Researcher: The target is a TusA family sulfurtransferase from Actinomycetota: MCARSQRGDDAVPESQPAADQVLDCTGLQCPLPVIKTAQAIKTLSTGQVLELLATDPGVDPDMRAWTGRTGNDLVDIRKDGDVFHVLIRRVK

The starting nanobody, numbered sequentially along its chain, is: QVQLQESGGGLVQAGGSLKLSCTASGLISSIQYMGWFRQIARKKREFVASIRVSIGRTNYLDSVKGRFIISRDDAKNTLYLQMNSLKPEDTAVYYCAAKDDLFISTSASYYKYWGQGTQVTVSS

Backbone model:
């Protein structure tokens, strides 16, 4: 079961790399955004950036855990309205 | 395979309206996005609008926002484009298109399935 953990920290703006691909997982509930991300990242070359869009708040802790476990780089997580924007750089 | 067939094109005066239809058949359960593109002469097909089938989220070319409305009837497997406040620069062949992945794109090269096109002519 996806853990739900939300921290309301003010996001510090950083320079954002342009995403090479954008994956639309809005409307999907956990664990589907993680599963679809794992499938989609395989279509990118090492060093490329995937932007994941999702609306299930469980995506925040799930993507932190998934990138930590798989060694892919979590570049950023931001929320714009109800939509999470997760930037992942393929490392391996 | 997915087959797409457009209808509803024609001649209309500037300021007028048309509604395009596109009926999908075949392996339609795999379709994630449907959209409309348009083409003037030998130029590249230009993105007009798209809809995420399962949730209905729409995206529009800036110059048509507020004038064009994309919609879909799930029961009929039919995509629509309501075109209001038409301008002569909207004159083009309009194509229905579909793709079966979750990647967002406004590029025609990302769309896998295509209709034959329907002519829309807006007279001044």
């Amino acid at each position: 079961m996806c853990a739900r953990s939300q921290r309301g920290d003010d996001a510090v703006p950083e320079s954002q790399p342009a995403a090479d691909q954008v994956l639309d997982c809005t409307g999907l509930q956990c664990p589907l955004p993680v599963i679809k991300t794992a499938q989609a990242i395989k279509t990118l070359s090492t060093g490329q950036v995937l932007e994941l869009l999702a609306t299930d708040p469980g995506v925040d802790p799930d993507m932190r855990a998934w990138t930590g476990r798989t060694g892919n780089d979590l570049v950023d997580i931001r929320k714009d309205g109800d939509v999470f924007h997760v930037l992942i750089r393929r490392v391996k | 395979q997915v087959q797409l067939q457009e209808s509803g094109g024609g001649l209309v005066q500037a300021g007028g309206s048309l509604k395009l239809s596109c009926t999908a058949s075949g392996l339609i359960s795999s379709i994630q996005y449907m959209g409309w593109f348009r083409q003037i002469a030998r130029k590249k097909r230009e993105f007009v609008a798209s809809i995420r089938v399962s949730i209905g989220r729409t995206n529009y070319l800036d110059s048509v926002k507020g004038r064009f409305i994309i919609s879909r009837d799930d029961a009929k497997n039919t995509l629509y484009l309501q075109m209001n406040s038409l301008k002569p620069e909207d004159t083009a062949v309009y194509y229905c298109a579909a793709k079966d992945d979750l990647f967002i794109s406004t590029s025609a090269s990302y769309y896998k399935y295509w209709g034959q096109g329907t002519q829309v002519t807006v007279s001044s």

How does it sit?

Modeller: Structures and changes in binding are all computed here, never measured. The binder's CDR3 lies along a target strand, with L102 and I104 making backbone hydrogen bonds to target D24 and V22. Binder L102 and F103 cover target L23 and reach helix residues K36 and A40, respectively. Binder R52 and R57 form salt bridges with D24, and Y33 hydrogen-bonds to it. Binder I55 rests on target loop residue T26, and Y110 hydrogen-bonds to target Q21.

Researcher: The first step is L102->F with F103->V. The leucine touches target L23 and K36, the phenylalanine Q21, L23 and A40. Does affinity improve?

Modeller: No, predicted affinity drops sharply. No reliable pose emerges, so I can only suspect that swapping large and small side chains spoils the fit over L23.

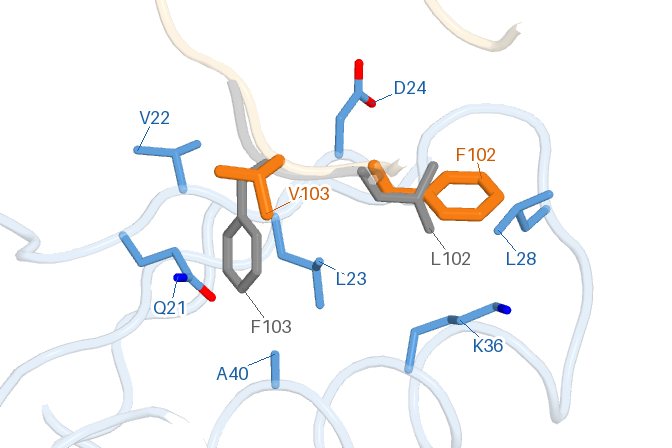
L102->F and F103->V near target L23, K36 and A40, with old side chains gray, new ones orange and target residues blue. Here and below, any dashes link polar atoms that lie close in one sampled model; the text counts only contacts that most of the models share.

Researcher: What would you expect from I55->M with F103->L? I55, in CDR2, touches target T26, while F103 spans Q21, L23 and A40.

Modeller: Probably weaker binding. M55 adds contact with target G27, but L103 keeps only L23. Leucine may be too small to bridge strand and helix.

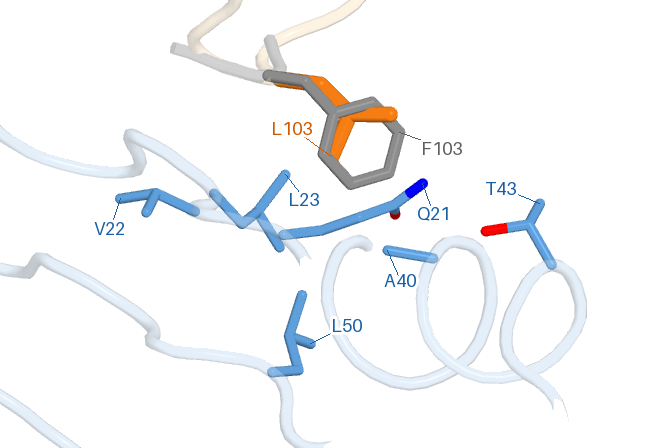
F103->L beside target Q21, L23 and A40.

Researcher: Would R57->F with F103->Y leave binding unaffected? R57 pairs with target D24 and hydrogen-bonds to T26, and F103 covers the L23 patch.

Modeller: No, modelled binding falls, and the placement becomes uncertain. Losing the positive charge could be responsible, as could bringing a hydroxyl into a largely nonpolar patch.

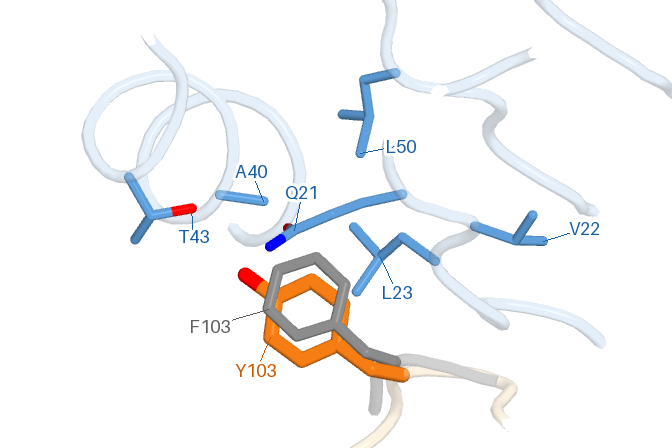
F103->Y beside target Q21, L23 and A40.

Researcher: Do Y111->W and K112->A improve affinity? Neither CDR3 residue touches the target consistently.

Modeller: Yes, predicted affinity improves, and this becomes the running best. The new residues also make no lasting contact, and binder L102 loses its packing on target L23, so contacts don't explain the gain. An effect on the loop's shape is possible.

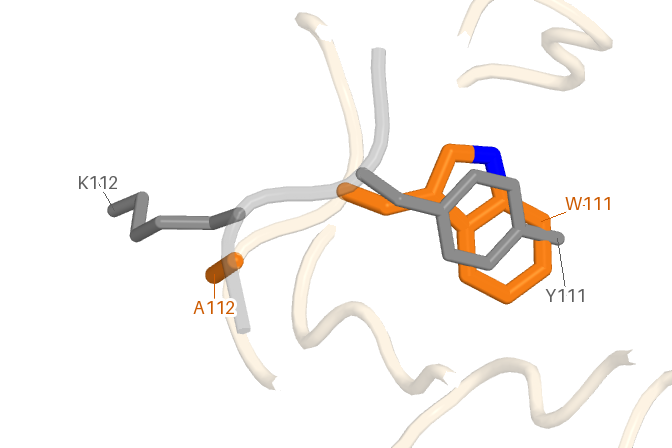
Y111->W and K112->A, with no target residue near enough to draw.

Researcher: On that background, what should F103->L with I104->V do? F103 touches target Q21, L23 and A40, and I104 lies against V22 and D24.

Modeller: Probably weaken binding. V104 keeps the backbone bond and packing with V22 but leaves D24. L103 holds Q21 and L23 yet again misses A40, suggesting that reaching the helix matters.

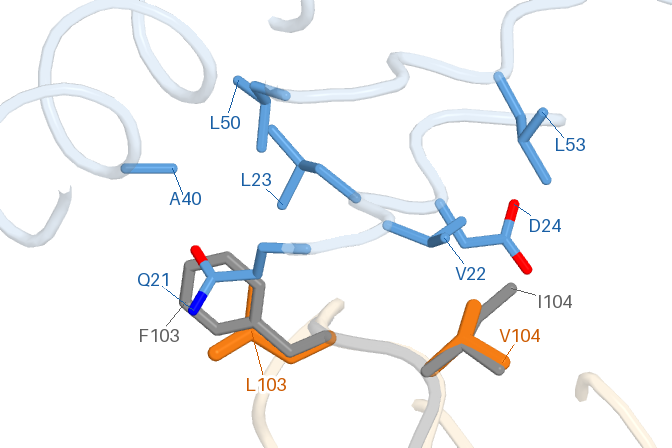
F103->L and I104->V near target V22, L23, D24 and A40.

Researcher: Is binding unchanged by Y33->N with F103->I? Y33, in CDR1, packs against target D24 and hydrogen-bonds to it, while F103 lies over L23.

Modeller: No, computed binding falls steeply, with no trustworthy pose. Both mutations remove an aromatic ring, which plausibly costs too much contact surface.

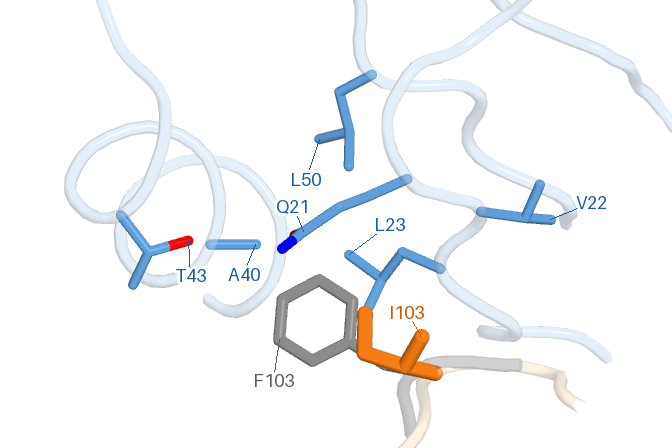
F103->I beside target Q21, L23 and A40.

Researcher: Does Y33->S with R57->H raise affinity? Both original residues engage target D24, and R57 also rests on T26.

Modeller: No, predicted affinity is much lower. S33 has no stable contact and H57 only grazes T26, although binder L102 regains target L23. Short serine and mostly neutral histidine probably leave D24 poorly partnered.

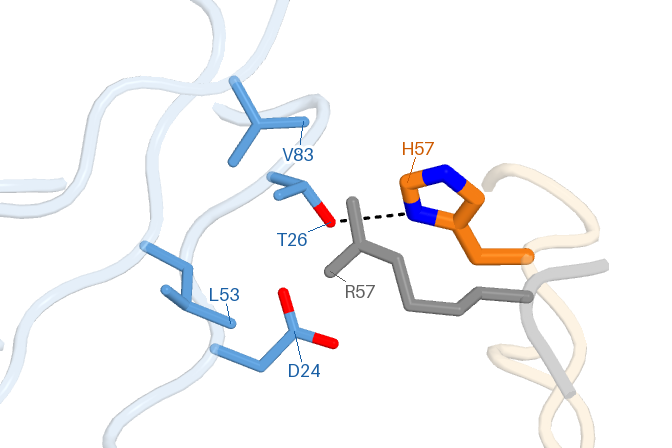
R57->H near target D24 and T26.

Researcher: What do you expect of R57->I with I104->L? R57 contacts target D24 and T26, and I104 contacts V22 and D24.

Modeller: Probably a loss of affinity. I57 just brushes T26, and L104 keeps its backbone bond and packing only with V22. Both let go of D24, and the missing salt bridge is a likely cost.

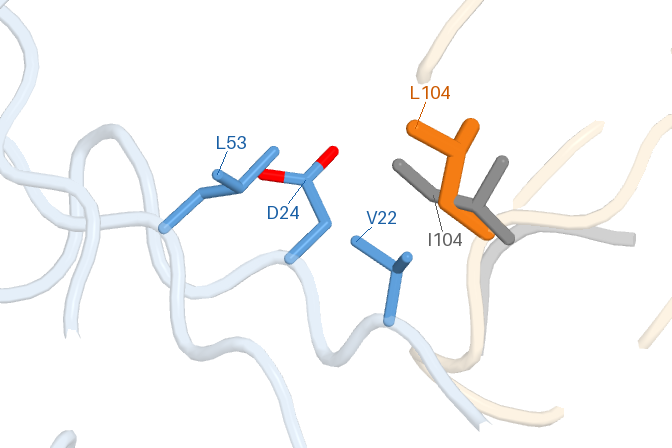
I104->L near target V22 and D24.

Researcher: Would R57->K with L102->A make no difference? R57 forms its salt bridge with target D24, while L102 bonds to that residue's backbone and packs against K36.

Modeller: It makes a large one: predicted binding drops, and the binder has no dependable placement. Lysine keeps the charge but lacks arginine's forked hydrogen-bonding group, and alanine removes nonpolar bulk. Either could matter.

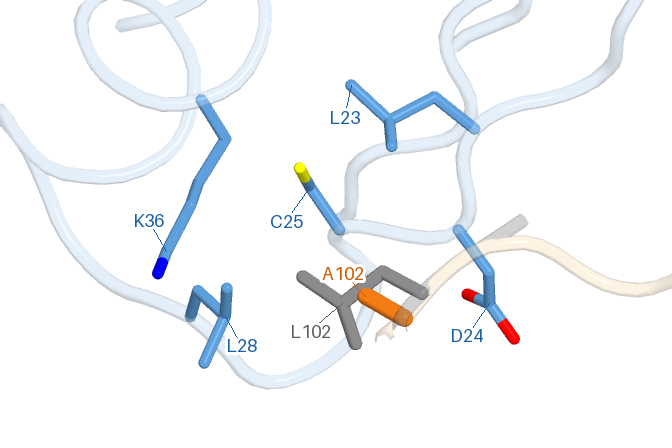
L102->A near target L23, D24 and K36, with the variant overlaid on the earlier design's pose.

Researcher: Does Y33->F with I104->V improve affinity? Y33 hydrogen-bonds to target D24, both pack against it, and I104 also holds V22.

Modeller: Yes, modelled affinity rises, and both join the running best. F33 still packs on D24 without the hydrogen bond, V104 retains its hold on V22, and binder L102 recovers target L23. The ring at 33 may matter more than its hydroxyl, and the trimmed side chains may let CDR3 settle, but neither mutation earns the credit alone.

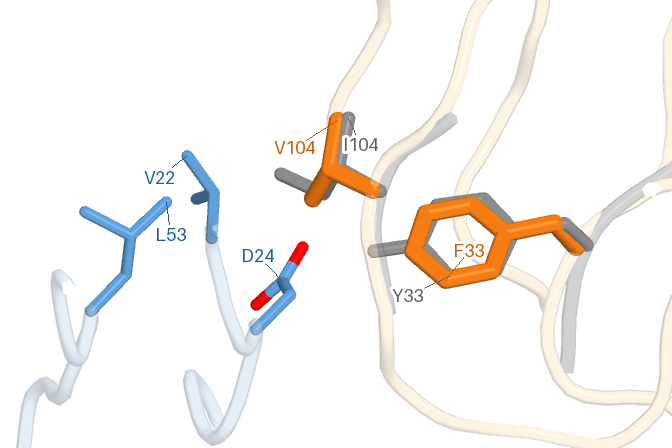
I104->V and Y33->F near target V22 and D24.

Researcher: What should I55->L with V104->S do? I55 sits on target T26, and V104 has its backbone bond and packing with V22.

Modeller: Probably weaken binding greatly. Yet L55 keeps T26 and adds G27, while S104 retains both interactions with V22, so the contacts offer no explanation. Serine may suit a strand, and a nonpolar neighbour, less well than valine.

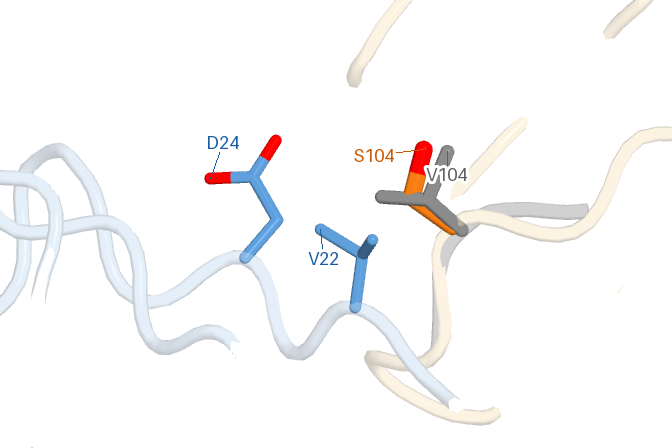
V104->S near target V22 and D24.

Researcher: Would F33->T with F103->L leave binding as it is? F33 rests on target D24, and F103 on Q21, L23 and A40.

Modeller: No, predicted binding drops heavily, and no convincing pose appears. As in the sixth step, both rings are gone, and smaller side chains presumably cannot replace their broad faces.

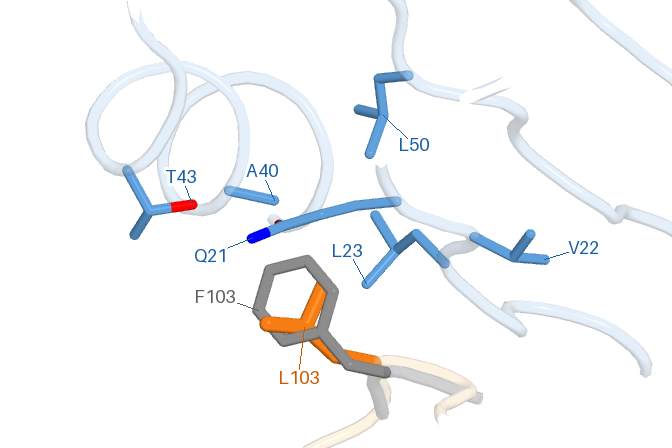
F103->L beside target Q21, L23 and A40.

Researcher: Is affinity improved by Q32->N in CDR1 with Y110->K in CDR3? Neither has a persistent target contact in the running best.

Modeller: Yes, computed affinity improves, and both are carried forward. Neither new residue makes steady contact, but binder S54 gains a hydrogen bond to the backbone of target T26. The benefit seems indirect, perhaps through loop positioning.

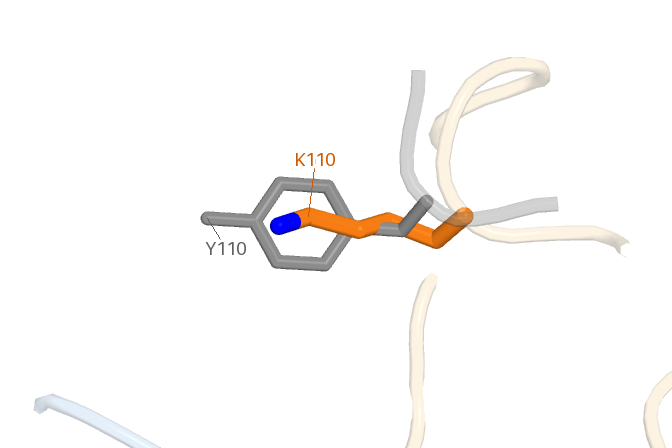
Y110->K, with no target residue within drawing range.

Researcher: What would you expect from the reversions F33->Y and V104->I? F33 currently touches target D24, and V104 holds V22.

Modeller: Probably weaker binding. Y33 regains its hydrogen bond to D24 and I104 packs there again, but binder S54 loses target T26 and L102 loses L23. Extra bulk around D24 may displace neighbouring contacts.

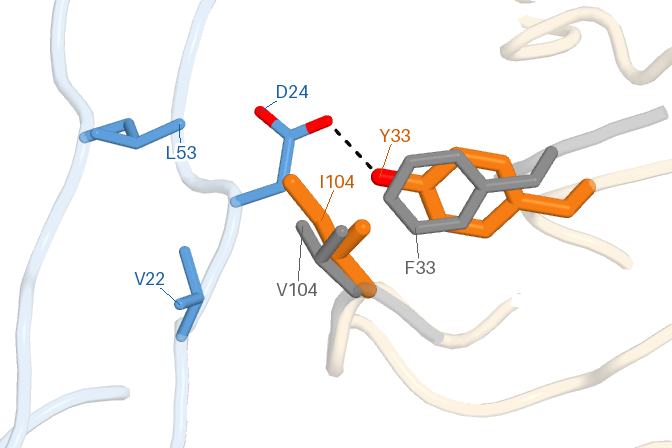
V104->I and F33->Y near target V22 and D24.

Researcher: Is binding indifferent to R57->P with L102->F? R57 pairs with target D24, and L102 bonds to its backbone while touching L23, D24 and K36.

Modeller: No, predicted binding is far weaker. F102 keeps the backbone bond and trades packing on D24 for target L28. P57 makes no sustained contact, and the S54 bond disappears. Proline removes the charge and may distort CDR2, so the phenylalanine's share is unclear.

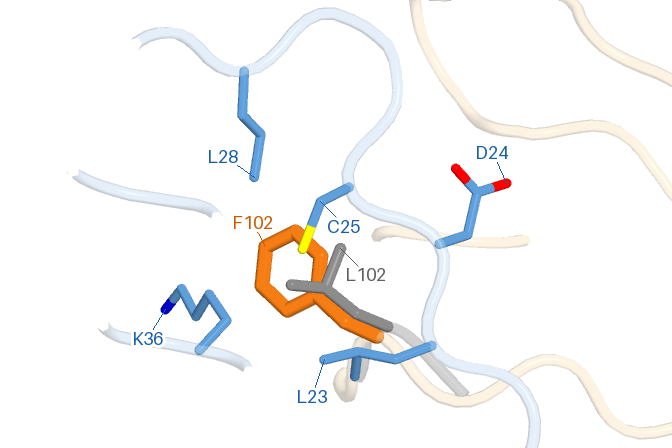
L102->F near target L23, D24, L28 and K36.

Researcher: Does V104->I with W111->Y increase affinity? V104 holds target V22, while W111 has no regular contact.

Modeller: No, modelled affinity falls. Y111 makes no regular contact either. I104 adds packing on target D24 and binder R57 gains a hydrogen bond to T26, but S54 loses its own. That echoes the fourteenth step and hints that valine fits this background better, though its partner mutation could contribute.

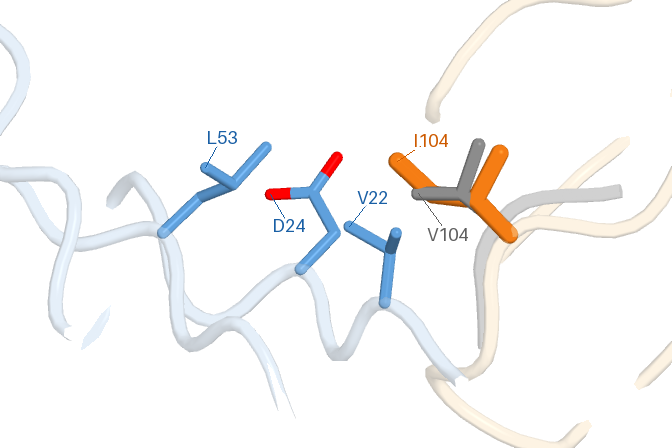
V104->I near target V22 and D24.

Researcher: Which design comes out best overall?

Modeller: The one from the thirteenth step, carrying Q32->N, Y33->F, I104->V, Y110->K, Y111->W and K112->A: QVQLQESGGGLVQAGGSLKLSCTASGLISSINFMGWFRQIARKKREFVASIRVSIGRTNYLDSVKGRFIISRDDAKNTLYLQMNSLKPEDTAVYYCAAKDDLFVSTSASKWAYWGQGTQVTVSS

It is predicted to bind far better than the start, with moderate confidence in the interface.

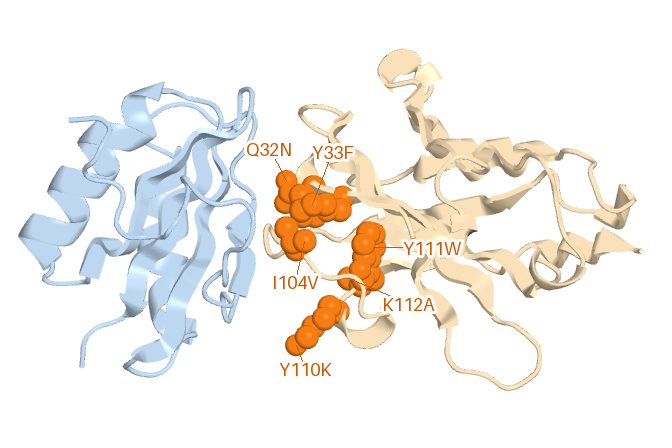
The final complex, with the target pale blue, the binder pale orange and side chains that differ from the start as orange spheres.

Researcher: What does this target want from a binder?

Modeller: The predictions favor backbone pairing with target V22 and D24 through binder positions 104 and 102. They favor leucine at 102 and phenylalanine at 103, covering target L23 and reaching K36 and A40, with a compact, nonpolar valine at 104. Around target D24, they favor arginines at binder 52 and 57 and an aromatic ring at 33, preferably phenylalanine alongside V104. Binder S54 and I55 hold target T26.

They disfavor designs that replace R57, L102, F103 or I55, or put small polar residues at 33 or 104. Mutations always come in pairs here, so these individual preferences are inferences, and R52 is never varied. Noncontacting loop positions are worth exploring too, whereas an added contact need not improve predicted binding.